Q: A glutamate sits among the largely hydrophobic side chains of this site, on an archaeal phage tail fibre protein N-terminal domain-containing protein.

The target sequence is: MLTNWLLNKIRDCIVDPDATIDSQPTHMSFGTGGIPPSGDETELQTEVVRKVIDRTDSTADKSIVYYCTLDTTEGNTTLREFGVHDQSSGGNLHLRETFPVPYTKTSDVETRMIVVVTIESVTE

The starting 82-residue minibinder is: MSEREPIDIELILRIIKFNPEVAERILKENFGIDVELSKDDGIYEFETDNGIVIYLNEDGEFYIDYILKDVYYVDLDELLNQ

Predicted complex (target, then binder):
Amino acid sequence: MLTNWLLNKIRDCIVDPDATIDSQPTHMSFGTGGIPPSGDETELQTEVVRKVIDRTDSTADKSIVYYCTLDTTEGNTTLREFGVHDQSSGGNLHLRETFPVPYTKTSDVETRMIVVVTIESVTE
Amino acid sequence: MSEREPIDIELILRIIKFNPEVAERILKENFGIDVELSKDDGIYEFETDNGIVIYLNEDGEFYIDYILKDVYYVDLDELLNQ
């Protein structure tokens, strides 16, 4: 779910020629909190790891793809939520979502998280 | 949506490591776990219906992709007229 903070920045850029977002996605976070997103979040419920985004791909129509790798030493717990941030600590939260299936990561594996964010118009 | 039970990745990895050629059948028949096996260039690929894909390379190392799709619907009338 895109945060209300980011949506308000997008709105401002549409209606105000002087508005800018001035916030770039640089890091992903992963956590153990399972509360459904409301849009008013400024952080994860329970963040356990934050990593630099390996790659951002915006070549697909209306989509952003974030790539973030947790190595064998990172995130070895049951992950329930993820977020996208503009810095390594604190900063602005662009999105937070719960995993469709909780992921119990172990030290036996490296996991590449591939987050596909697609923005669609509401259809009637 | 309600939180679903975690996929038992540890069990799946143990079965794949035991015998990757028959793991799909063992997981389905003995554990009720559906994964789709394919093999390309000596790499086994086990795809779940939940966006998790497990790779076993020629060196016996596991790698996992978790594909997380988030479709956000924007109502422009609400966004602009709020």

How do they fit together?

A: However plausible they seem, these structures and binding effects are predictions, with no measurement behind them. The binder's fourth strand pairs backbone to backbone with the target from Glu110 to Val122, placing binder Asp70 near that glutamate, target Glu97. The binder's opening loop meets target Arg80, Val101 and Pro102, and its third helix rests against a target helix.

Q: With the starting design as the current lead, how would you classify the binder replacements p.Glu3Leu, p.Pro6Arg and p.Phe62Tyr together: enhancing, neutral or detrimental?

A: Detrimental to predicted affinity. Binder position 3 loses its salt bridge to target Arg80, and position 6 leaves target Pro102, only grazing Val101. Binder Tyr62 settles against target Val109, apparently too little to offset the loop's losses.

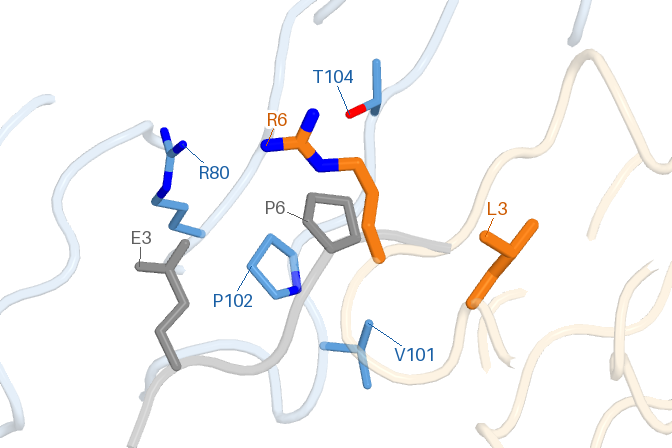
Replacements p.Pro6Arg and p.Glu3Leu, with old side chains gray, new ones orange, and target Arg80, Val101, Pro102 and Thr104 blue. These views use one predicted model apiece and draw its polar contacts as dashes; only those that persist from model to model count as bonds in the text.

Q: Does p.Glu3Leu alone leave the target bound more firmly than the current lead does?

A: No, about as firmly in the model, so it is not kept. The salt bridge to target Arg80 disappears again and seems dispensable. That points to the other replacements, or the combination, for the previous candidate's decline.

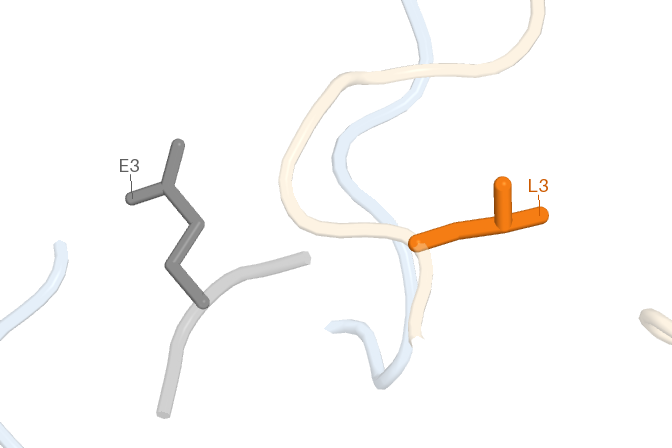
Replacement p.Glu3Leu, with the old binder laid onto the new pose.

Q: Does p.Lys69Asn weaken the interaction?

A: No, the predicted interaction is essentially unaffected, and lysine stays. Asparagine lies closer against target Val116, while its neighbours on the binder strand trade contacts: the hydrogen bond to the backbone of target Met1 passes from binder Asp70 to Tyr72.

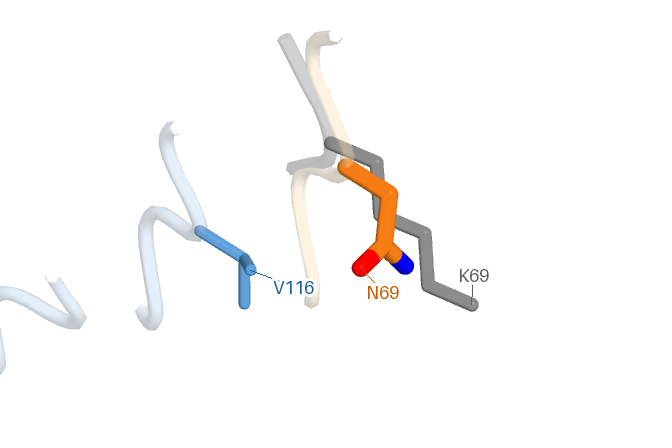
Replacement p.Lys69Asn beside target Val116.

Q: How would you classify p.Leu13Gln with p.Asp70Glu?

A: Strongly detrimental in the prediction, with no reliable bound arrangement to interpret. Glutamine may disturb the binder's first helix, where Leu13 only grazes target Val109, and the longer acid at 70 may aggravate repulsion from target Glu97. Neither effect is isolated.

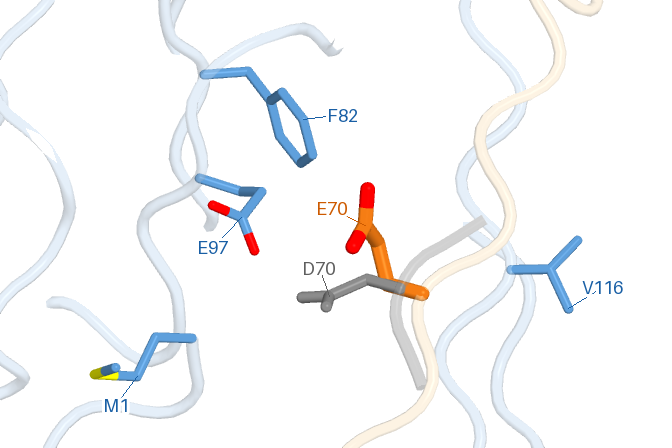
Replacement p.Asp70Glu with target Met1, Phe82, Glu97 and Val116.

Q: Is the target held more firmly with p.Val74Leu?

A: Yes, more firmly by prediction, and this candidate becomes the current lead. At the end of the binder strand, leucine keeps valine's contact with target Ile119 and its backbone hydrogen bonds to target Glu120 and Val122. Its longer reach may fill this hydrophobic spot better. Distant packing also shifts, with binder Glu10 meeting target Thr106 and binder Ile64 leaving target Tyr103.

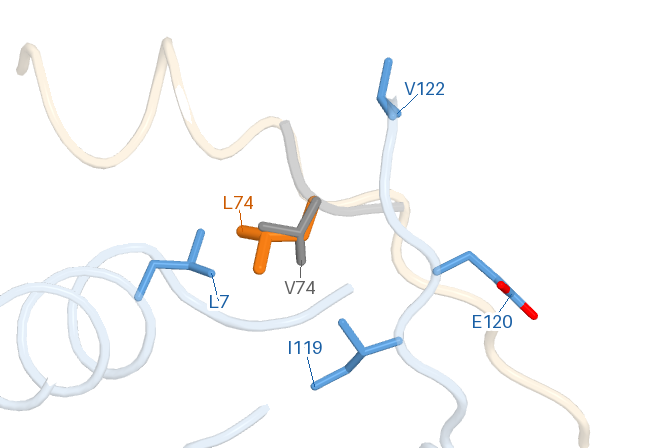
Replacement p.Val74Leu with target Leu7, Ile119, Glu120 and Val122.

Q: Do p.Pro6Arg, p.Tyr73Asp and p.Leu74Ile weaken the interaction?

A: Yes, they weaken the modelled interaction. Binder Arg6 gives up proline's contact with target Pro102 and brings positive charge near target Arg80, whose salt bridge to binder Glu3 disappears. Binder Asp73 loses tyrosine's packing against target Glu120, itself an acid. Binder Ile74 preserves leucine's contacts, so mismatched charges seem the likelier cause.

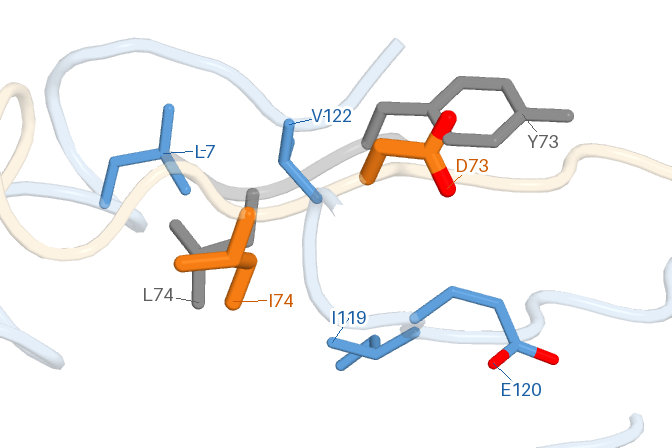
Replacements p.Leu74Ile and p.Tyr73Asp with target Leu7, Ile119, Glu120 and Val122.

Q: Is p.Ile64Trp with p.Tyr72His enhancing, neutral or detrimental?

A: Strongly detrimental, as computed, and no dependable complex emerges. In the current lead, binder Ile64 nestles against target Val109 and Thr111, and binder Tyr72 against target Met1, Leu2 and Leu7. Tryptophan may be too bulky for the first site, or histidine too polar for the second.

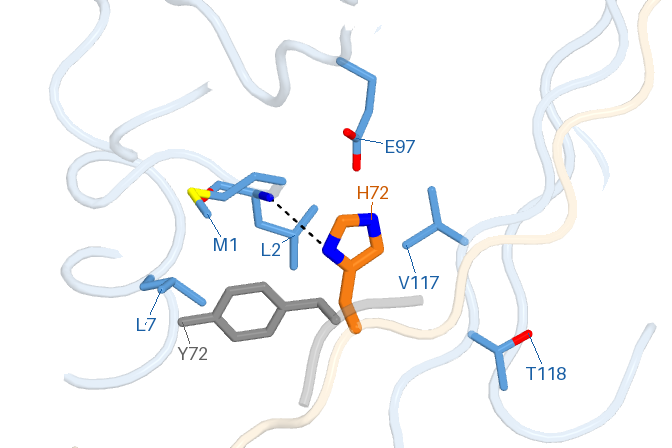
Replacement p.Tyr72His with target Met1, Leu2, Leu7 and Glu97.

Q: Does p.Glu10Leu give a firmer hold?

A: No, the expected hold is about as firm, so the current lead stands. Leucine in the binder's first helix still touches target Thr106 and removes a like charge near target Asp108, suggesting that this repulsion costs little.

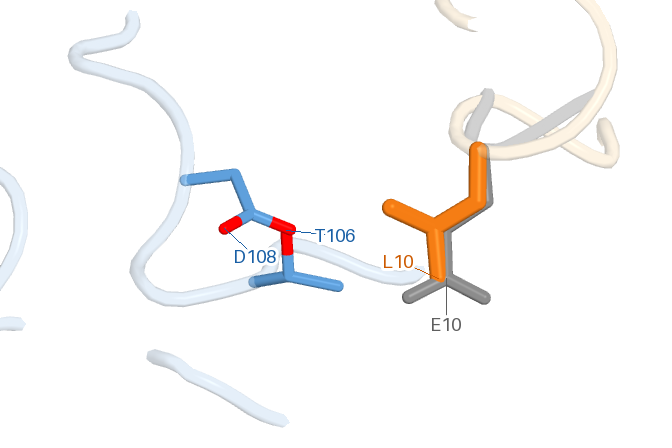
Replacement p.Glu10Leu beside target Thr106 and Asp108.

Q: Do p.Leu13Ile and p.Asp70Lys weaken binding?

A: No, predicted binding is essentially unaffected, and neither is kept. Binder position 13 still only brushes target Val109. Binder Lys70 lies against target Glu97 without forming a salt bridge and loses the hydrogen bond to target Met1. Binder Tyr72 gains hydrogen bonds to both but leaves target Leu7, so gains and losses may cancel.

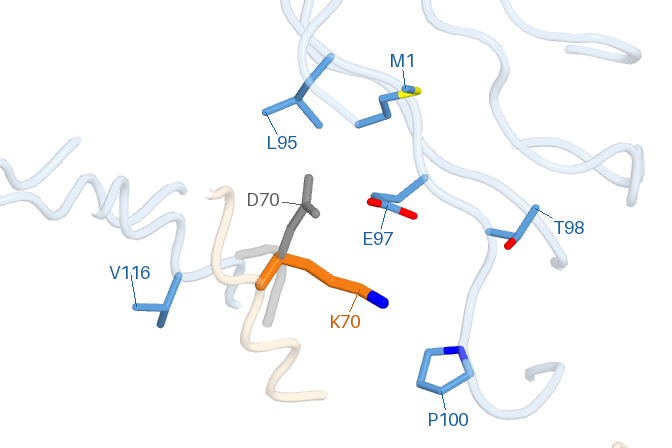
Replacement p.Asp70Lys with target Met1, Leu95, Glu97 and Val116.

Q: How would you classify p.Val71Leu with p.Tyr72Phe?

A: Neutral for predicted affinity, leaving the current lead unchanged. Binder Leu71 reaches target Thr118 as well as Glu120, without evident benefit. Binder Phe72 keeps the contacts with target Met1, Leu2 and Leu7, which suggests the ring matters more than the hydroxyl.

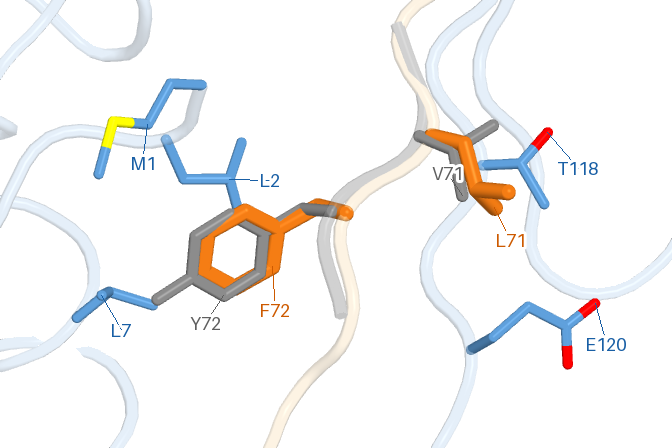
Replacements p.Tyr72Phe and p.Val71Leu with target Met1, Leu2, Leu7, Thr118 and Glu120.

Q: Do p.Glu5Phe and p.Tyr72Met leave the target bound more firmly?

A: No, less firmly in the model. Binder Met72 retains target Leu2 and Leu7 but loses Met1, perhaps because a flexible chain covers less than a ring. Binder position 5 still just skims target Val101, while binder Glu3 loses target Arg80 and Pro102, so either replacement could contribute.

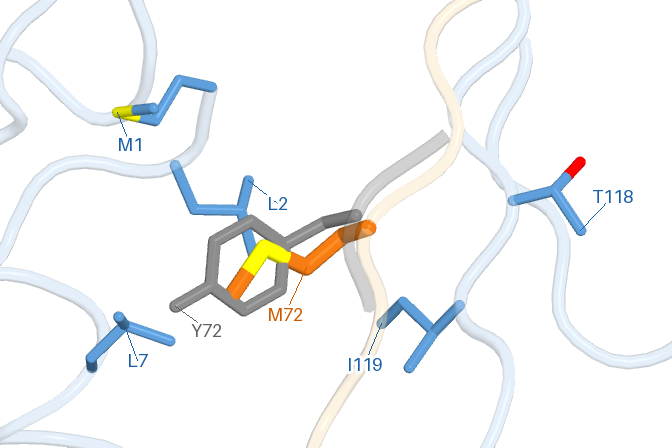
Replacement p.Tyr72Met with target Met1, Leu2 and Leu7.

Q: Does p.Asp75Met with p.Leu79Arg weaken the interaction?

A: Yes, it greatly weakens the predicted interaction. In the binder's third helix, Leu79 rests on target Leu7 and Arg11. Arginine holds neither, plausibly because its charge suits neither a hydrocarbon nor another arginine. Binder Leu80 also loses target Ile14, and binder loop position 75 draws back from target Val122.

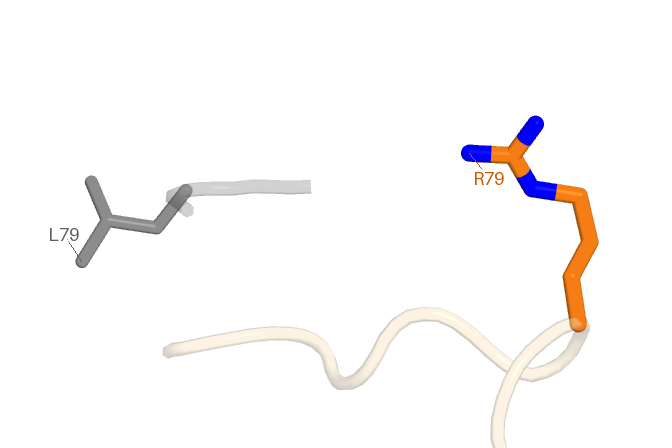
Replacement p.Leu79Arg, with the old binder superimposed on the new pose.

Q: Are p.Phe62Tyr, p.Val71Met and p.Leu79Val together enhancing, neutral or detrimental?

A: Strongly detrimental to computed affinity. Binder Val79 keeps target Arg11 but seems too short to reach target Leu7. Binder Tyr62 makes no lasting contact, while binder Met71 adds target Thr118. Both candidates that replace binder Leu79 fare badly, which implicates it without isolating it.

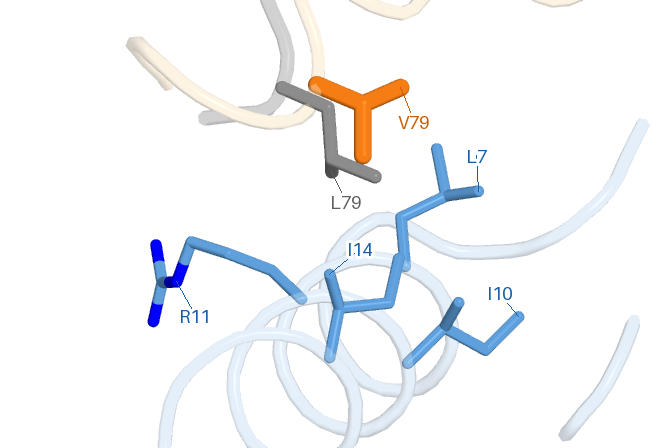
Replacement p.Leu79Val with target Leu7, Ile10, Arg11 and Ile14.

Q: Is the target bound more firmly with p.Glu3Tyr and p.Glu5Ile?

A: No, far less firmly, by prediction. Binder position 3 loses target Arg80 and Pro102, and position 5 remains marginal. Binder Pro6 and Ile7 also let go of target Pro102 and Val101. Since losing the salt bridge alone is tolerated, the wider release of the loop is the likelier explanation.

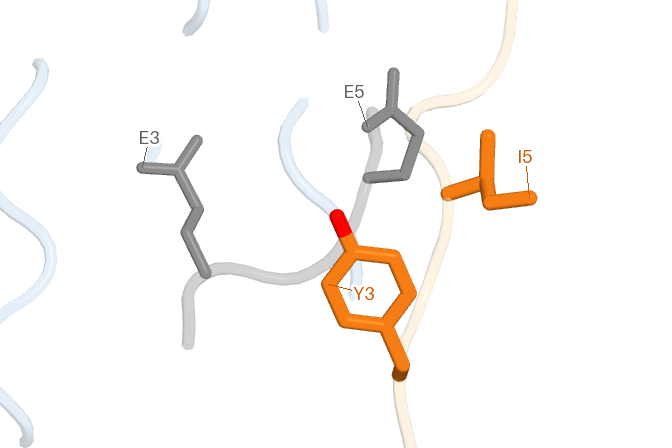
Replacements p.Glu3Tyr and p.Glu5Ile, with the old binder laid onto the new pose.

Q: Do p.Asn50Asp, p.Tyr63Phe and p.Asp70Thr weaken the interaction?

A: No, the modelled interaction tightens, and all three enter the current lead. Binder Thr70 gives up the bond to target Met1, but hydrogen-bonds to target Glu97 and touches Val117, replacing a like charge with a compatible partner. Binder Asp50 sits closer against target Val101, and binder Phe63 against target Glu110 and Arg112, so the credit may be shared.

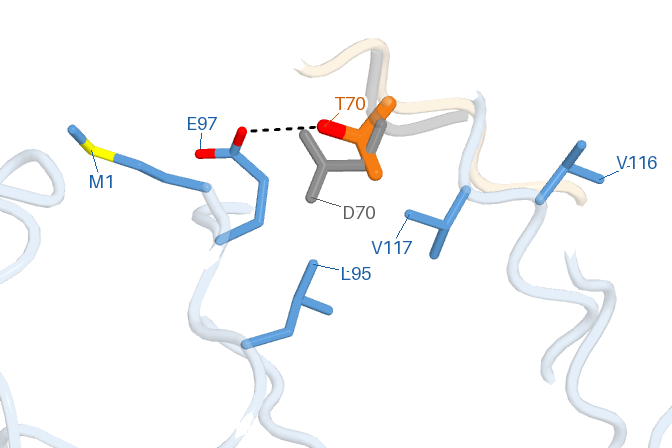
Replacement p.Asp70Thr with target Met1, Glu97, Val116 and Val117.

Q: How would you classify p.Phe63Glu, p.Thr70Val and p.Leu74Val?

A: Detrimental in the prediction. Binder Glu63 loses the ring's packing and only grazes target Glu110, another acid. Binder Val70 touches target Phe82 and Glu97 but lacks threonine's hydrogen-bonding hydroxyl. Binder Val74 loses target Ile119, consistent with leucine's earlier advantage.

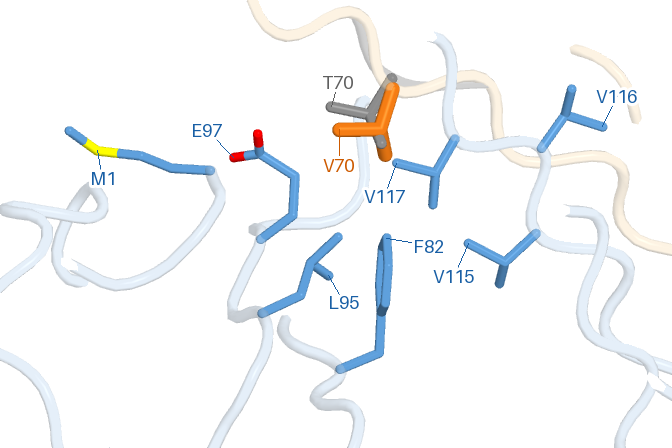
Replacement p.Thr70Val with target Phe82, Glu97 and Val117.

Q: Do p.Asp50Arg, p.Ile67Trp and p.Leu68Met hold the target more firmly?

A: No, less firmly, as computed. Binder Arg50 loses target Val101. On the strand, binder Trp67 touches target Val116 in addition to Ile114, and binder Met68 trades target Pro100 for Met113. Losing hold of the target loop may outweigh those additions.

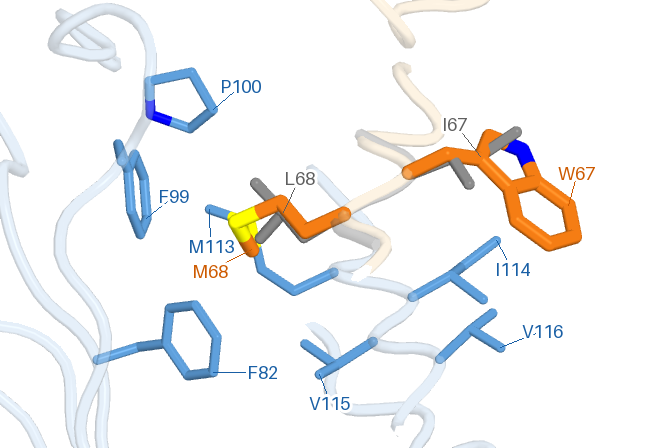
Replacements p.Leu68Met and p.Ile67Trp with target Phe82, Phe99, Pro100, Met113, Ile114 and Val116.

Q: Do p.Ile7Tyr and p.Tyr73Lys weaken the interaction?

A: No, the predicted interaction tightens, and both join the current lead. Binder Lys73 exchanges packing against target Glu120 and Val122 for a salt bridge to that glutamate. Binder Tyr7 keeps target Val101, and binder Ile64 regains target Tyr103. Charge pairing is a plausible cause, though not isolated.

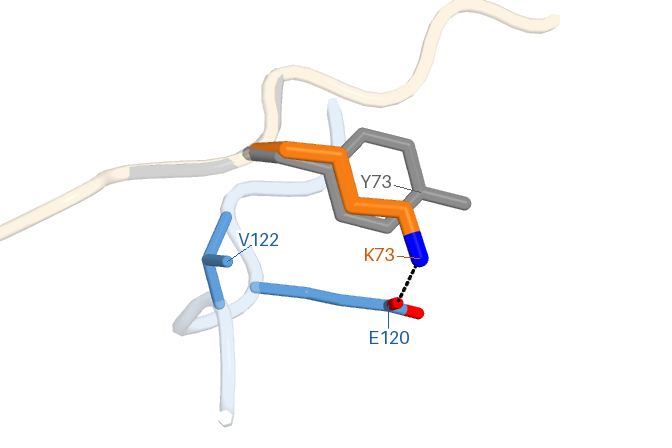
Replacement p.Tyr73Lys beside target Glu120 and Val122.

Q: Which candidate is best overall?

A: That one, predicted to bind far better than the start. It carries p.Ile7Tyr, p.Asn50Asp, p.Tyr63Phe, p.Asp70Thr, p.Tyr73Lys and p.Val74Leu.

Its sequence is: MSEREPYDIELILRIIKFNPEVAERILKENFGIDVELSKDDGIYEFETDDGIVIYLNEDGEFFIDYILKTVYKLDLDELLNQ

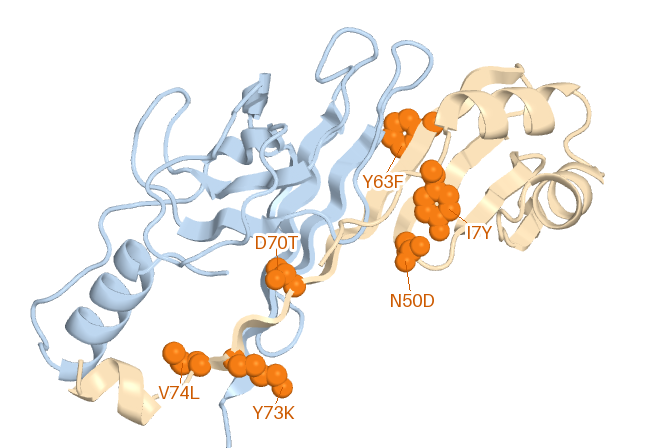
The final complex, with the target pale blue, the binder pale orange and side chains that differ from the start as orange spheres.

Q: What does this target want from a binder?

A: The predictions favor a long paired strand with hydrophobic anchors: binder Ile64, Tyr66 and Leu68, a tyrosine or phenylalanine at 72, and leucine at 74, the only gain traced to a single replacement. Binder Tyr66, against target Phe99, Tyr103 and Met113, is never varied. From combined replacements, they also favor binder Thr70 beside target Glu97, binder Lys73 opposite target Glu120, a ring at binder position 63, and binder Leu79 against the target helix.

They disfavor candidates that put acids beside target Glu110 or Glu120, or arginine near target Arg11 or Arg80. Shortening binder Leu79, enlarging binder Ile64 and loosening the opening loop from target Val101 and Pro102 also appear best avoided.